User: Which surface of the target, a bacterial GIY-YIG domain-containing protein, does this antibody Fv cover?

Target: MKLMKIFYVYILASKKDGFLYTGLTSDLPKRIWEHKEGVAEGHTKSYSIKRLVYYEIHDTFEQAEIREKRIKRWRREWKDRLVEERNPEWNDLYSEICK

Starting antibody: VH: EVQLVESGGGLVQPGGSLRLSCAASGFTFSKNVMNWVRQAPGKGLEWVGEIPAKAFGGTTHYAESVKGRFTISRDDSKNSLYLQMNSLKTEDTAVYYCARMIGTYDDSDDYIDGLDPWGQGTTVTVSS VL: DIVMTQTPLSLSVTPGQPASISCKSSQSLLLLGEDLFVNWVLQKPGQSPQRLIYEVSNRASGVPDRFSGSGSGTDFTLKISRVEAEDVGVYYCMQYGTSPTFGQGTKLEIK

Modelled complex:
């Protein structure tokens, strides 16, 4: 029998009108910590993209991967609307997920 | 087959008005952001403006050079895009192209890939 | 507004030789969340523009594999490994993650 596992699609921002990054992980607290500590490689380190501004849960890797790829190809305006629908103040949600 | 056909170009005096049309076929027009792009004789491509698909929301955007003088509209029931051009200047002389922002919001095509296709263009001449 | 700047603006190439066109954005396209929102467009003499490359590096349908695109951040490049006579025309880079903006164009000629 397959074990139940959840997958997160998330968006980081450097600030509200700043740089964005869309990612996928099975361990959201750990992944965000990696971004905040600068141990995640790539553009998020180079541009200090560390604020968790959005996340959503998926039951399968396939669903999460499809969703991540769709969001990555969205215009900036559409990504902004997705974030603002649930997080209009662009708060860092990291403390929320660590509870 | 995806097609875009512009019409309505012609000769007009400075200060005049002209309305361009673009007839679309071969795709679900209502789901696409549509664009006008122009090219003055011997010059490069200049984006004129875009009108959103209803599904995405948002506002119509214009290049600064045409803002306040040009209005983009669409009629999804007729698969048609329009450009109303008022207060025309000699600098507006160009070939005008309509172009689709490829990428739809159905589950199989939910992405943007730039402008494709482009129409064949319609020529607007503003003579002084 | 994101400004796209091409170099060179004119290029004269012996048939069979490579060609390279640079396109630089005024801001990193990672501001859009990804730096995938770059097209290359070709306008052959007397024709409408046509999409050549999308998402920085993917060839549009029917485009020969001698065309390749690359780049990230602010720096993007179109390469033609072996220029042929039918490649003459004006090449534009453009970004499309916000309202589209075009480079000035690069005219490719055969010498």
């Amino acid at each position: 029998m397959k074990l139940m596992k959840i997958f997160y699609v998330y968006i980081l921002a450097s600030k509200k009108d700043g740089f964005l990054y869309t990612g996928l992980t099975s361990d959201l607290p750990k992944r965000i910590w990696e971004h905040k500590e600068g141990v995640a490689e790539g553009h998020t380190k180079s541009y200090s993209i560390k604020r968790l501004v959005y996340y959503e849960i998926h039951d399968t890797f396939e669903q999460a991967e499809i969703r991540e790829k769709r969001i990555k190809r969205w215009r900036r305006e559409w990504k902004d609307r997705l974030v603002e629908e649930r997080n209009p103040e662009w708060n860092d949600l990291y403390s929320e997920i660590c509870k | 087959e995806v097609q875009l056909v512009e019409s309505g170009g012609g000769l007009v005096q400075p200060g005049g008005s002209l309305r361009l049309s673009c007839a679309a076929s071969g795709f679900t027009f209502s789901k696409n952001v549509m664009n006008w792009v122009r090219q003055a004789p011997g010059k490069g491509l200049e984006w004129v403006g875009e009108i959103p698909a209803k599904a995405f929301g948002g506002t119509t955007h214009y290049a600064e050079s045409v803002k306040g003088r040009f209005t983009i509209s669409r009629d999804d029931s007729k698969n048609s895009l329009y450009l109303q051009m008022n207060s025309l200047k000699t600098e507006d002389t160009a070939v005008y192209y309509c172009a689709r922002m490829i990428g739809t919001y159905d589950d199989s095509d939910d992405y943007i890939d730039g402008l494709d296709p482009w129409g064949q263009g319609t020529t607007v001449t503003v003579s002084s | 507004d994101i400004v796209m700047t091409q170099t060179p603006l004119s290029l004269s190439v012996t048939p069979g030789q490579p060609a390279s066109i640079s396109c630089k954005s005024s801001q990193s396209l990672l501001l859009l969340g990804e730096d995938l929102f770059v097209n290359w467009v070709l306008q052959k003499p007397g024709q409408s523009p046509q999409r050549l490359i999308y998402e920085v590096s993917n060839r549009a349908s029917g485009v020969p594999d001698r065309f390749s695109g690359s780049g990230s951040g602010t720096d993007f490049t179109l390469k033609i490994s072996r220029v042929e006579a039918e490649d003459v025309g004006v090449y534009y880079c453009m970004q499309y993650g916000t309202s589209p903006t075009f480079g000035q164009g690069t005219k490719l000629e055969i010498k």

Model: It covers a basic, aromatic stretch from Arg70 to Arg81, including Trp74 and Trp78, and a neighbouring patch around Phe19, His43 and Tyr47. Numbering is sequential along each chain, and numbered residues without a heavy-chain or light-chain label are the target's. All structures and outcomes here are computed predictions, plausible but untested by experiment. Each mutant is built on and compared with the template, the best design so far.

User: What do heavy-chain I112V and light-chain L32G do?

Model: The isoleucine rests against Arg75 and Trp78, and the leucine's backbone hydrogen-bonds to Lys79. The modelled interaction gets weaker. No reliable pose emerges, but smaller side chains may sacrifice packing, and glycine may loosen its loop.

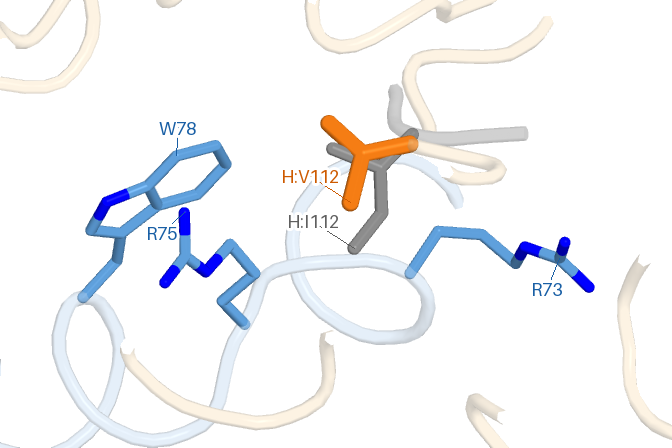
Heavy-chain I112V, with the old side chain gray, the new one orange, and target Arg73, Arg75 and Trp78 blue. Each close-up shows one of several predicted models, with close polar atoms joined by dashes; a bond that most other predictions lack is treated as absent in the text.

User: And heavy-chain E50D with light-chain F37W?

Model: The glutamate forms a salt bridge with Arg75, while the phenylalanine lies against Arg73 and Trp74. This mutant is expected to be a weaker binder. Its placement is uncertain; aspartate may fall short, or tryptophan may be too bulky.

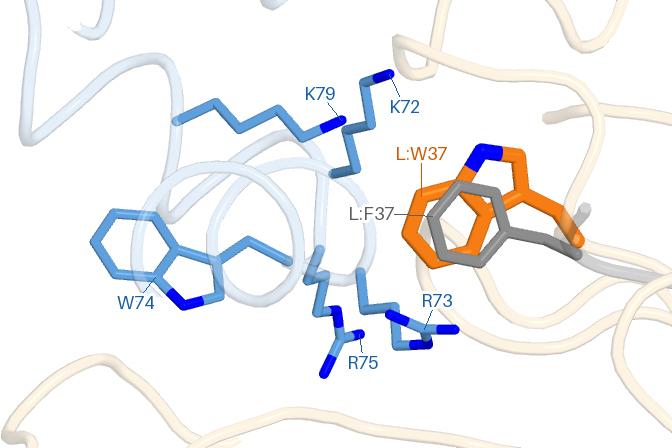
Light-chain F37W with target Arg73 and Trp74.

User: What about heavy-chain V33S and light-chain T98W?

Model: The valine grazes Arg75, to which the threonine's backbone hydrogen-bonds. Predicted binding weakens. Without a dependable structure, crowding by tryptophan is only a guess.

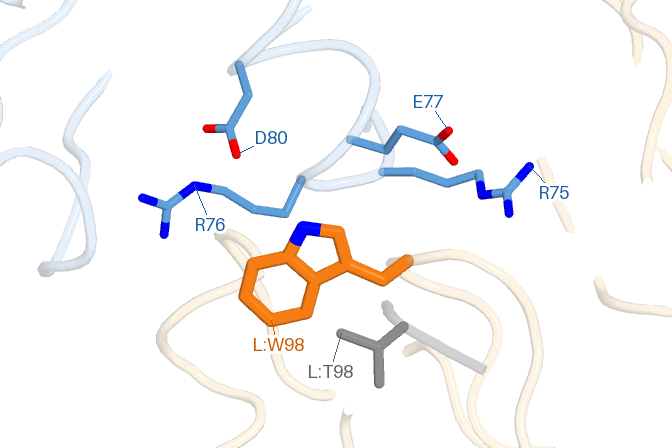
Light-chain T98W with target Arg75, Arg76 and Glu77.

User: How do heavy-chain T104P and light-chain S99M fare?

Model: The threonine has no stable contact, and the serine brushes Arg75. The modelled interaction gets stronger, making this the template. Proline packs against Trp74 and Trp78, while methionine only skims Arg75 and Glu77. The ring packing plausibly helps, even though light-chain Glu34 loses its salt bridge to Lys72.

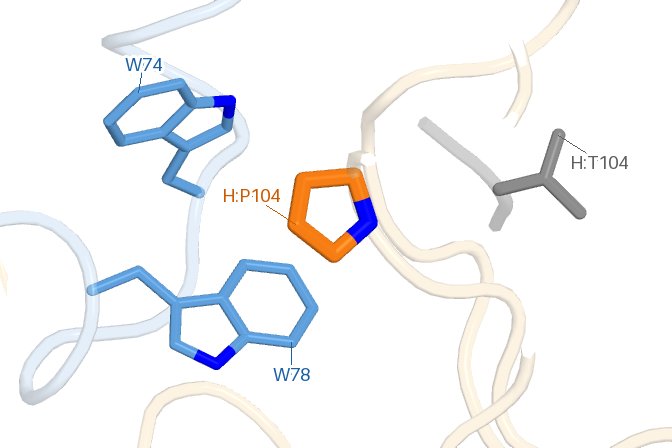
Heavy-chain T104P with target Trp74 and Trp78, the old binder overlaid on the new pose.

User: Heavy-chain E50Q plus light-chain G33W?

Model: The glutamate pairs with Arg75, close to the like-charged Glu77; the glycine lightly meets Leu20 and Lys79. A much weaker binder is expected. No pose is trustworthy, but losing the salt bridge or crowding the loop could be responsible.

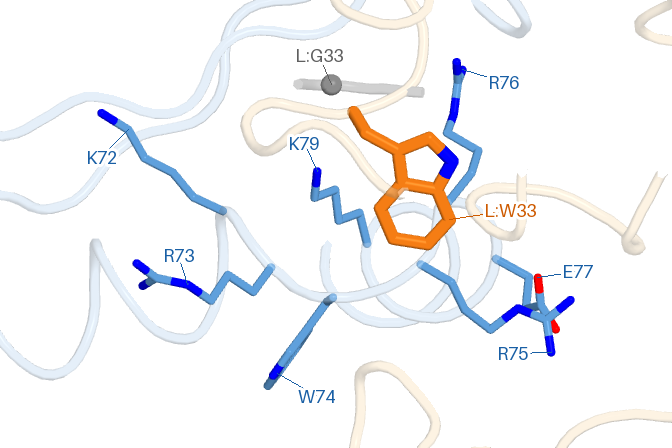
Light-chain G33W overlaid on the template's pose, with target Lys72, Arg76 and Lys79.

User: What happens with heavy-chain F56E and light-chain G97R?

Model: The phenylalanine covers Trp78 and hydrogen-bonds through its backbone to Arg81. The glycine makes a backbone-to-backbone hydrogen bond with Arg76. The modelled interaction gets far weaker, with no settled pose. Glutamate probably covers tryptophan poorly, and arginine brings positive charge to a basic surface.

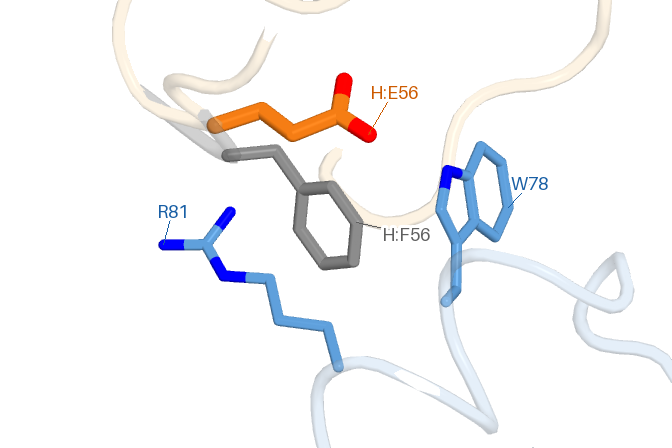
Heavy-chain F56E overlaid on the template's pose, with target Trp78 and Arg81.

User: And heavy-chain G103V with light-chain S28Y and G97Q?

Model: The heavy-chain glycine grazes Trp78, the serine skims Phe19 and Tyr47, and the light-chain glycine bonds to Arg76. Binding is predicted to be much weaker. The geometry is unresolved, though all three mutations add bulk where room may be scarce.

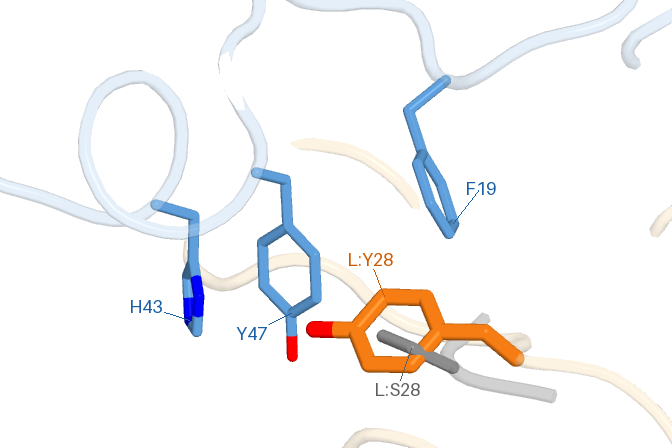
Light-chain S28Y with target Phe19, His43 and Tyr47.

User: What of heavy-chain I102K and Y111T with light-chain M99S?

Model: The isoleucine brushes Trp78, the tyrosine leans on Arg73, and the methionine skims Arg75 and Glu77. This is expected to be a stronger binder and becomes the template. Neither lysine nor threonine holds a contact, and the restored serine just reaches Arg75. Heavy-chain Asp107 gains a salt bridge with Arg70, so the benefit may come indirectly through loop shape.

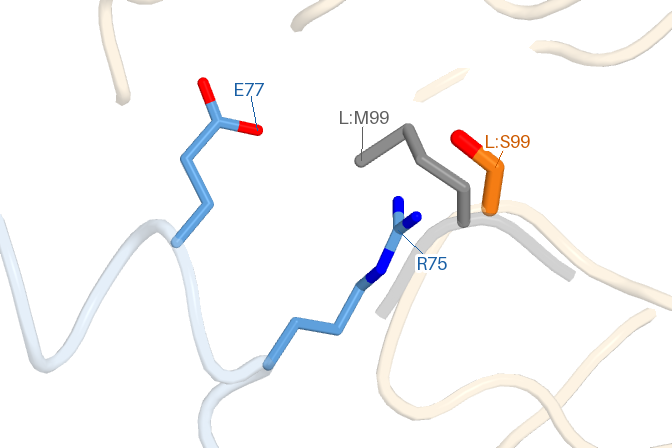
Light-chain M99S with target Arg75 and Glu77.

User: Heavy-chain D107S and light-chain E34R?

Model: The aspartate makes that Arg70 bridge, and the glutamate lies against Lys72. The modelled interaction weakens sharply. No reliable pose results, but removing two acids and adding arginine likely suits this positive surface poorly.

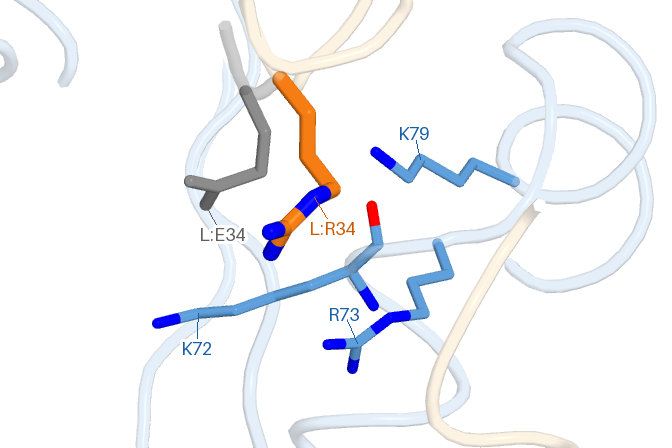
Light-chain E34R overlaid on the template's pose, with target Lys72, Arg73 and Lys79.

User: How about heavy-chain M101E and D113S?

Model: The methionine has no lasting contact, while the aspartate forms a salt bridge with Arg73. Predicted binding gets stronger, and both mutations join the template. Glutamate now pairs with Arg75, serine sits free, and light-chain Tyr96 and Thr98 lose their backbone hydrogen bonds to Arg75. A second acid at Arg75 may outweigh those losses.

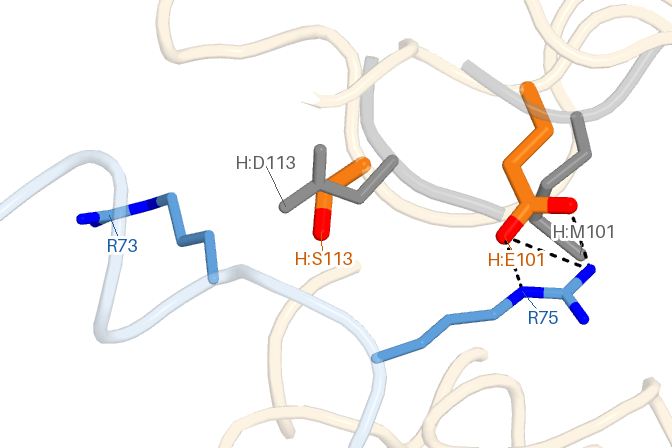
Heavy-chain M101E and D113S with target Arg73 and Arg75.

User: What do heavy-chain P104V and D110Y do?

Model: The proline sits against Trp74 and Trp78, its backbone hydrogen-bonded to Trp74; the aspartate grazes Arg73. The mutant is expected to be a far weaker binder. It cannot be placed confidently, but losing proline's rigidity or the negative charge may matter.

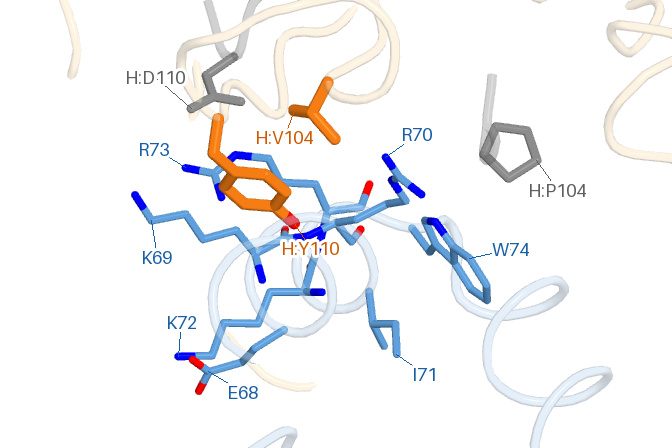
Heavy-chain P104V and D110Y overlaid on the template's pose, with target Arg70, Arg73 and Trp74.

User: And light-chain L31P with E34G?

Model: The leucine covers Gly18 and Phe19, with a backbone hydrogen bond to Arg76. The glutamate packs and forms a salt bridge with Lys72 in this template. The modelled interaction gets much weaker. Proline keeps Phe19 and Arg76 but loses Gly18, and glycine only brushes Leu20. Reduced packing, the loss of Lys72, or both may be responsible.

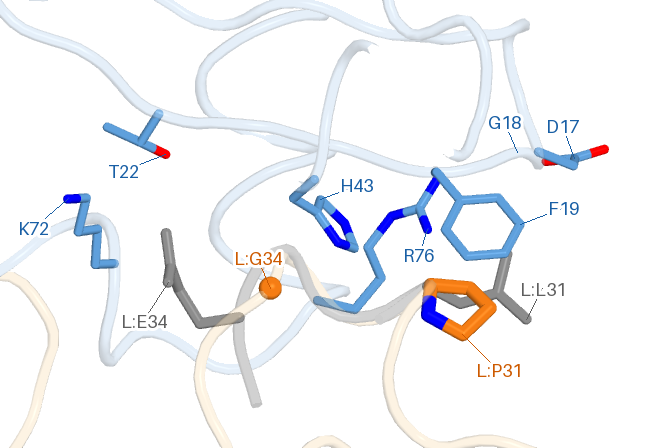
Light-chain L31P and E34G with target Gly18, Phe19, Lys72 and Arg76.

User: What about light-chain G33R and Y96W?

Model: The glycine lightly meets Leu20, His43 and Lys79, and the tyrosine grazes Arg75. A far weaker binder is expected. No dependable structure emerges, but arginine may be repelled by Lys79, and either larger side chain may lack room.

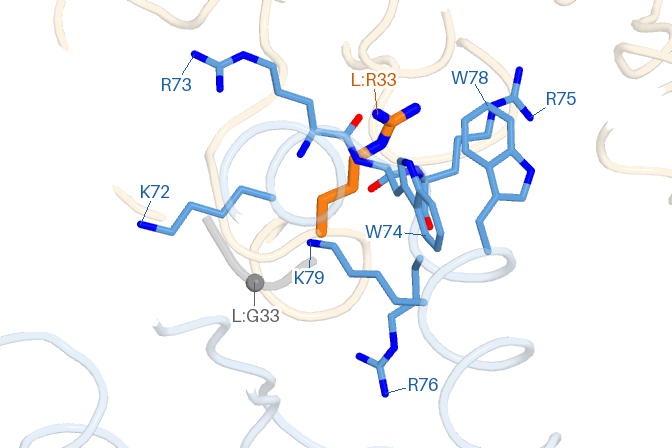
Light-chain G33R overlaid on the template's pose, with target Lys72, Arg76 and Lys79.

User: Heavy-chain Y105D with light-chain T98L?

Model: The tyrosine has no steady partner here, and the threonine just reaches Arg75. Much weaker binding is predicted. Aspartate skims Arg67, Arg70 and Trp74; leucine meets Arg76 and Glu77 and bonds through its backbone to Arg75. Other contacts also form, but light-chain Leu30 loses His43 and light-chain Leu32 loses Lys79. These mixed changes do not explain so large a drop.

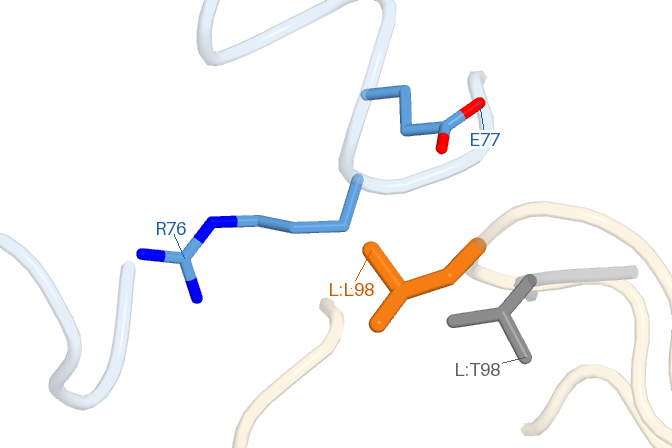
Light-chain T98L with target Arg76 and Glu77.

User: How do light-chain E34D and G97E fare?

Model: The glutamate lies against Lys72 and pairs with its charge, while the glycine hydrogen-bonds to the Arg76 backbone. The modelled interaction gets far weaker, and the pose is uncertain. Aspartate may be too short for Lys72, or light-chain position 97 may have no space for a side chain.

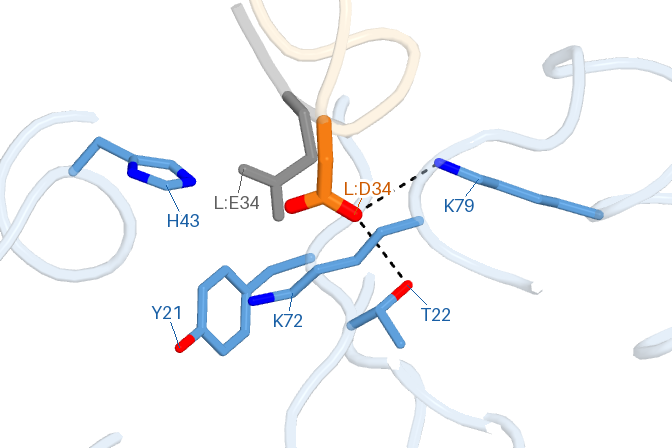
Light-chain E34D with target Tyr21, Lys72 and Lys79.

User: And heavy-chain D107A with light-chain P100S?

Model: The aspartate now only brushes Arg70, and the proline skims Arg75. This is expected to be a much weaker binder. Alanine still grazes Arg70, and serine holds no contact. Elsewhere, heavy-chain Pro104 loses its hydrogen bond to Trp74 and light-chain Glu34 its salt bridge to Lys72, which suggests that the loops shift.

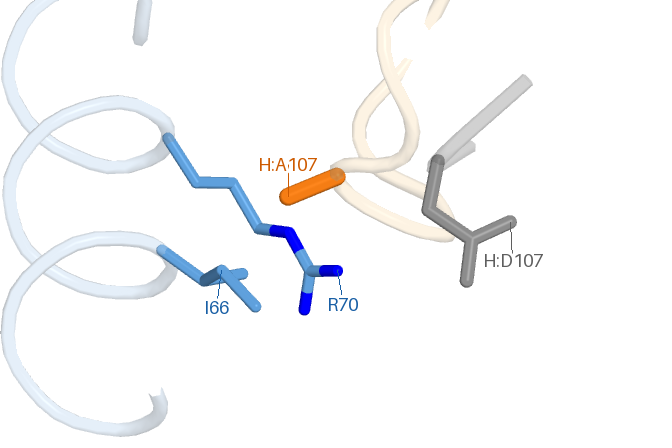
Heavy-chain D107A with target Ile66 and Arg70.

User: What happens with heavy-chain D107H and light-chain L31I?

Model: The aspartate makes that light contact with Arg70; the leucine covers Gly18 and Phe19 and bonds through its backbone to Arg76. The modelled interaction gets stronger, and this becomes the template. Histidine lies against Arg70 and hydrogen-bonds to it, while isoleucine keeps the leucine's contacts. The closer fit at Arg70 plausibly helps, although heavy-chain Pro104 loses its hydrogen bond to Trp74 and neither mutation is tried alone.

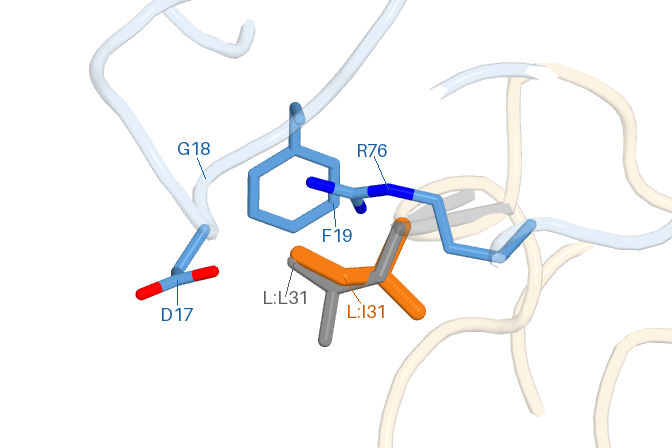
Light-chain L31I with target Gly18, Phe19 and Arg76.

User: Light-chain I31L plus E34L?

Model: The isoleucine holds Gly18, Phe19 and Arg76, and the glutamate rests on Lys72. Predicted binding is far weaker. The restored leucine moves onto Phe19, His43 and Tyr47 and bonds to the Leu20 backbone, while the other new leucine meets Arg75 and Arg76. Light-chain Leu30 loses Phe19 and Tyr47, so the loop appears to slip. Since earlier templates accommodate light-chain Leu31, E34L is the likelier cause.

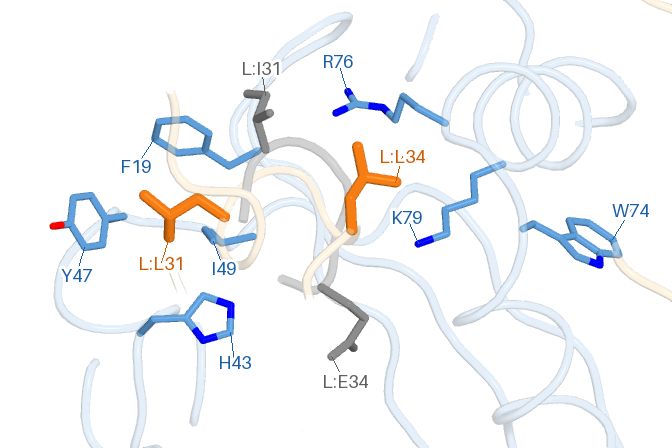
Light-chain I31L and E34L with target Phe19, His43, Tyr47 and Arg76.

User: Which design is best overall?

Model: It is the template carrying heavy-chain M101E, I102K, T104P, D107H, Y111T and D113S with light-chain L31I. It is expected to be a far stronger binder than the start, and its interface is modelled with confidence.

Final antibody: VH: EVQLVESGGGLVQPGGSLRLSCAASGFTFSKNVMNWVRQAPGKGLEWVGEIPAKAFGGTTHYAESVKGRFTISRDDSKNSLYLQMNSLKTEDTAVYYCAREKGPYDHSDDTISGLDPWGQGTTVTVSS VL: DIVMTQTPLSLSVTPGQPASISCKSSQSLLILGEDLFVNWVLQKPGQSPQRLIYEVSNRASGVPDRFSGSGSGTDFTLKISRVEAEDVGVYYCMQYGTSPTFGQGTKLEIK

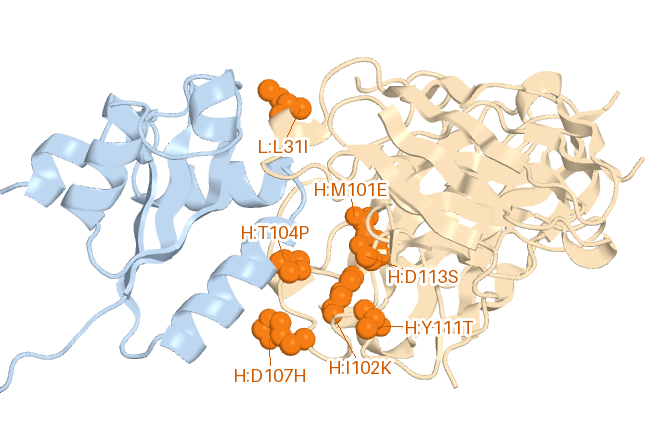
The whole final complex, with the target pale blue, the antibody pale orange, and side chains that differ from the start as orange spheres.

User: What does this target want from a binder?

Model: The predictions favor glutamates facing its basic residues: heavy-chain Glu50 and Glu101 at Arg75, light-chain Glu55 at Arg73, and light-chain Glu34 beside Lys72. At Arg70, heavy-chain His107 offers packing and a hydrogen bond instead.

They also favor nonpolar cover for the aromatic residues: heavy-chain Val33, Phe56 and Pro104 around Trp78, that proline and light-chain Phe37 on Trp74, and light-chain Leu30 and Ile31 on the Phe19 patch. Light-chain backbone hydrogen bonds to Arg76 and Lys79 complete the interface.

They disfavor replacing light-chain Gly33, Gly97 or Glu34, enlarging light-chain Thr98, and shortening or neutralizing heavy-chain Glu50. Every mutant combines mutations, so these single-position preferences remain inferences.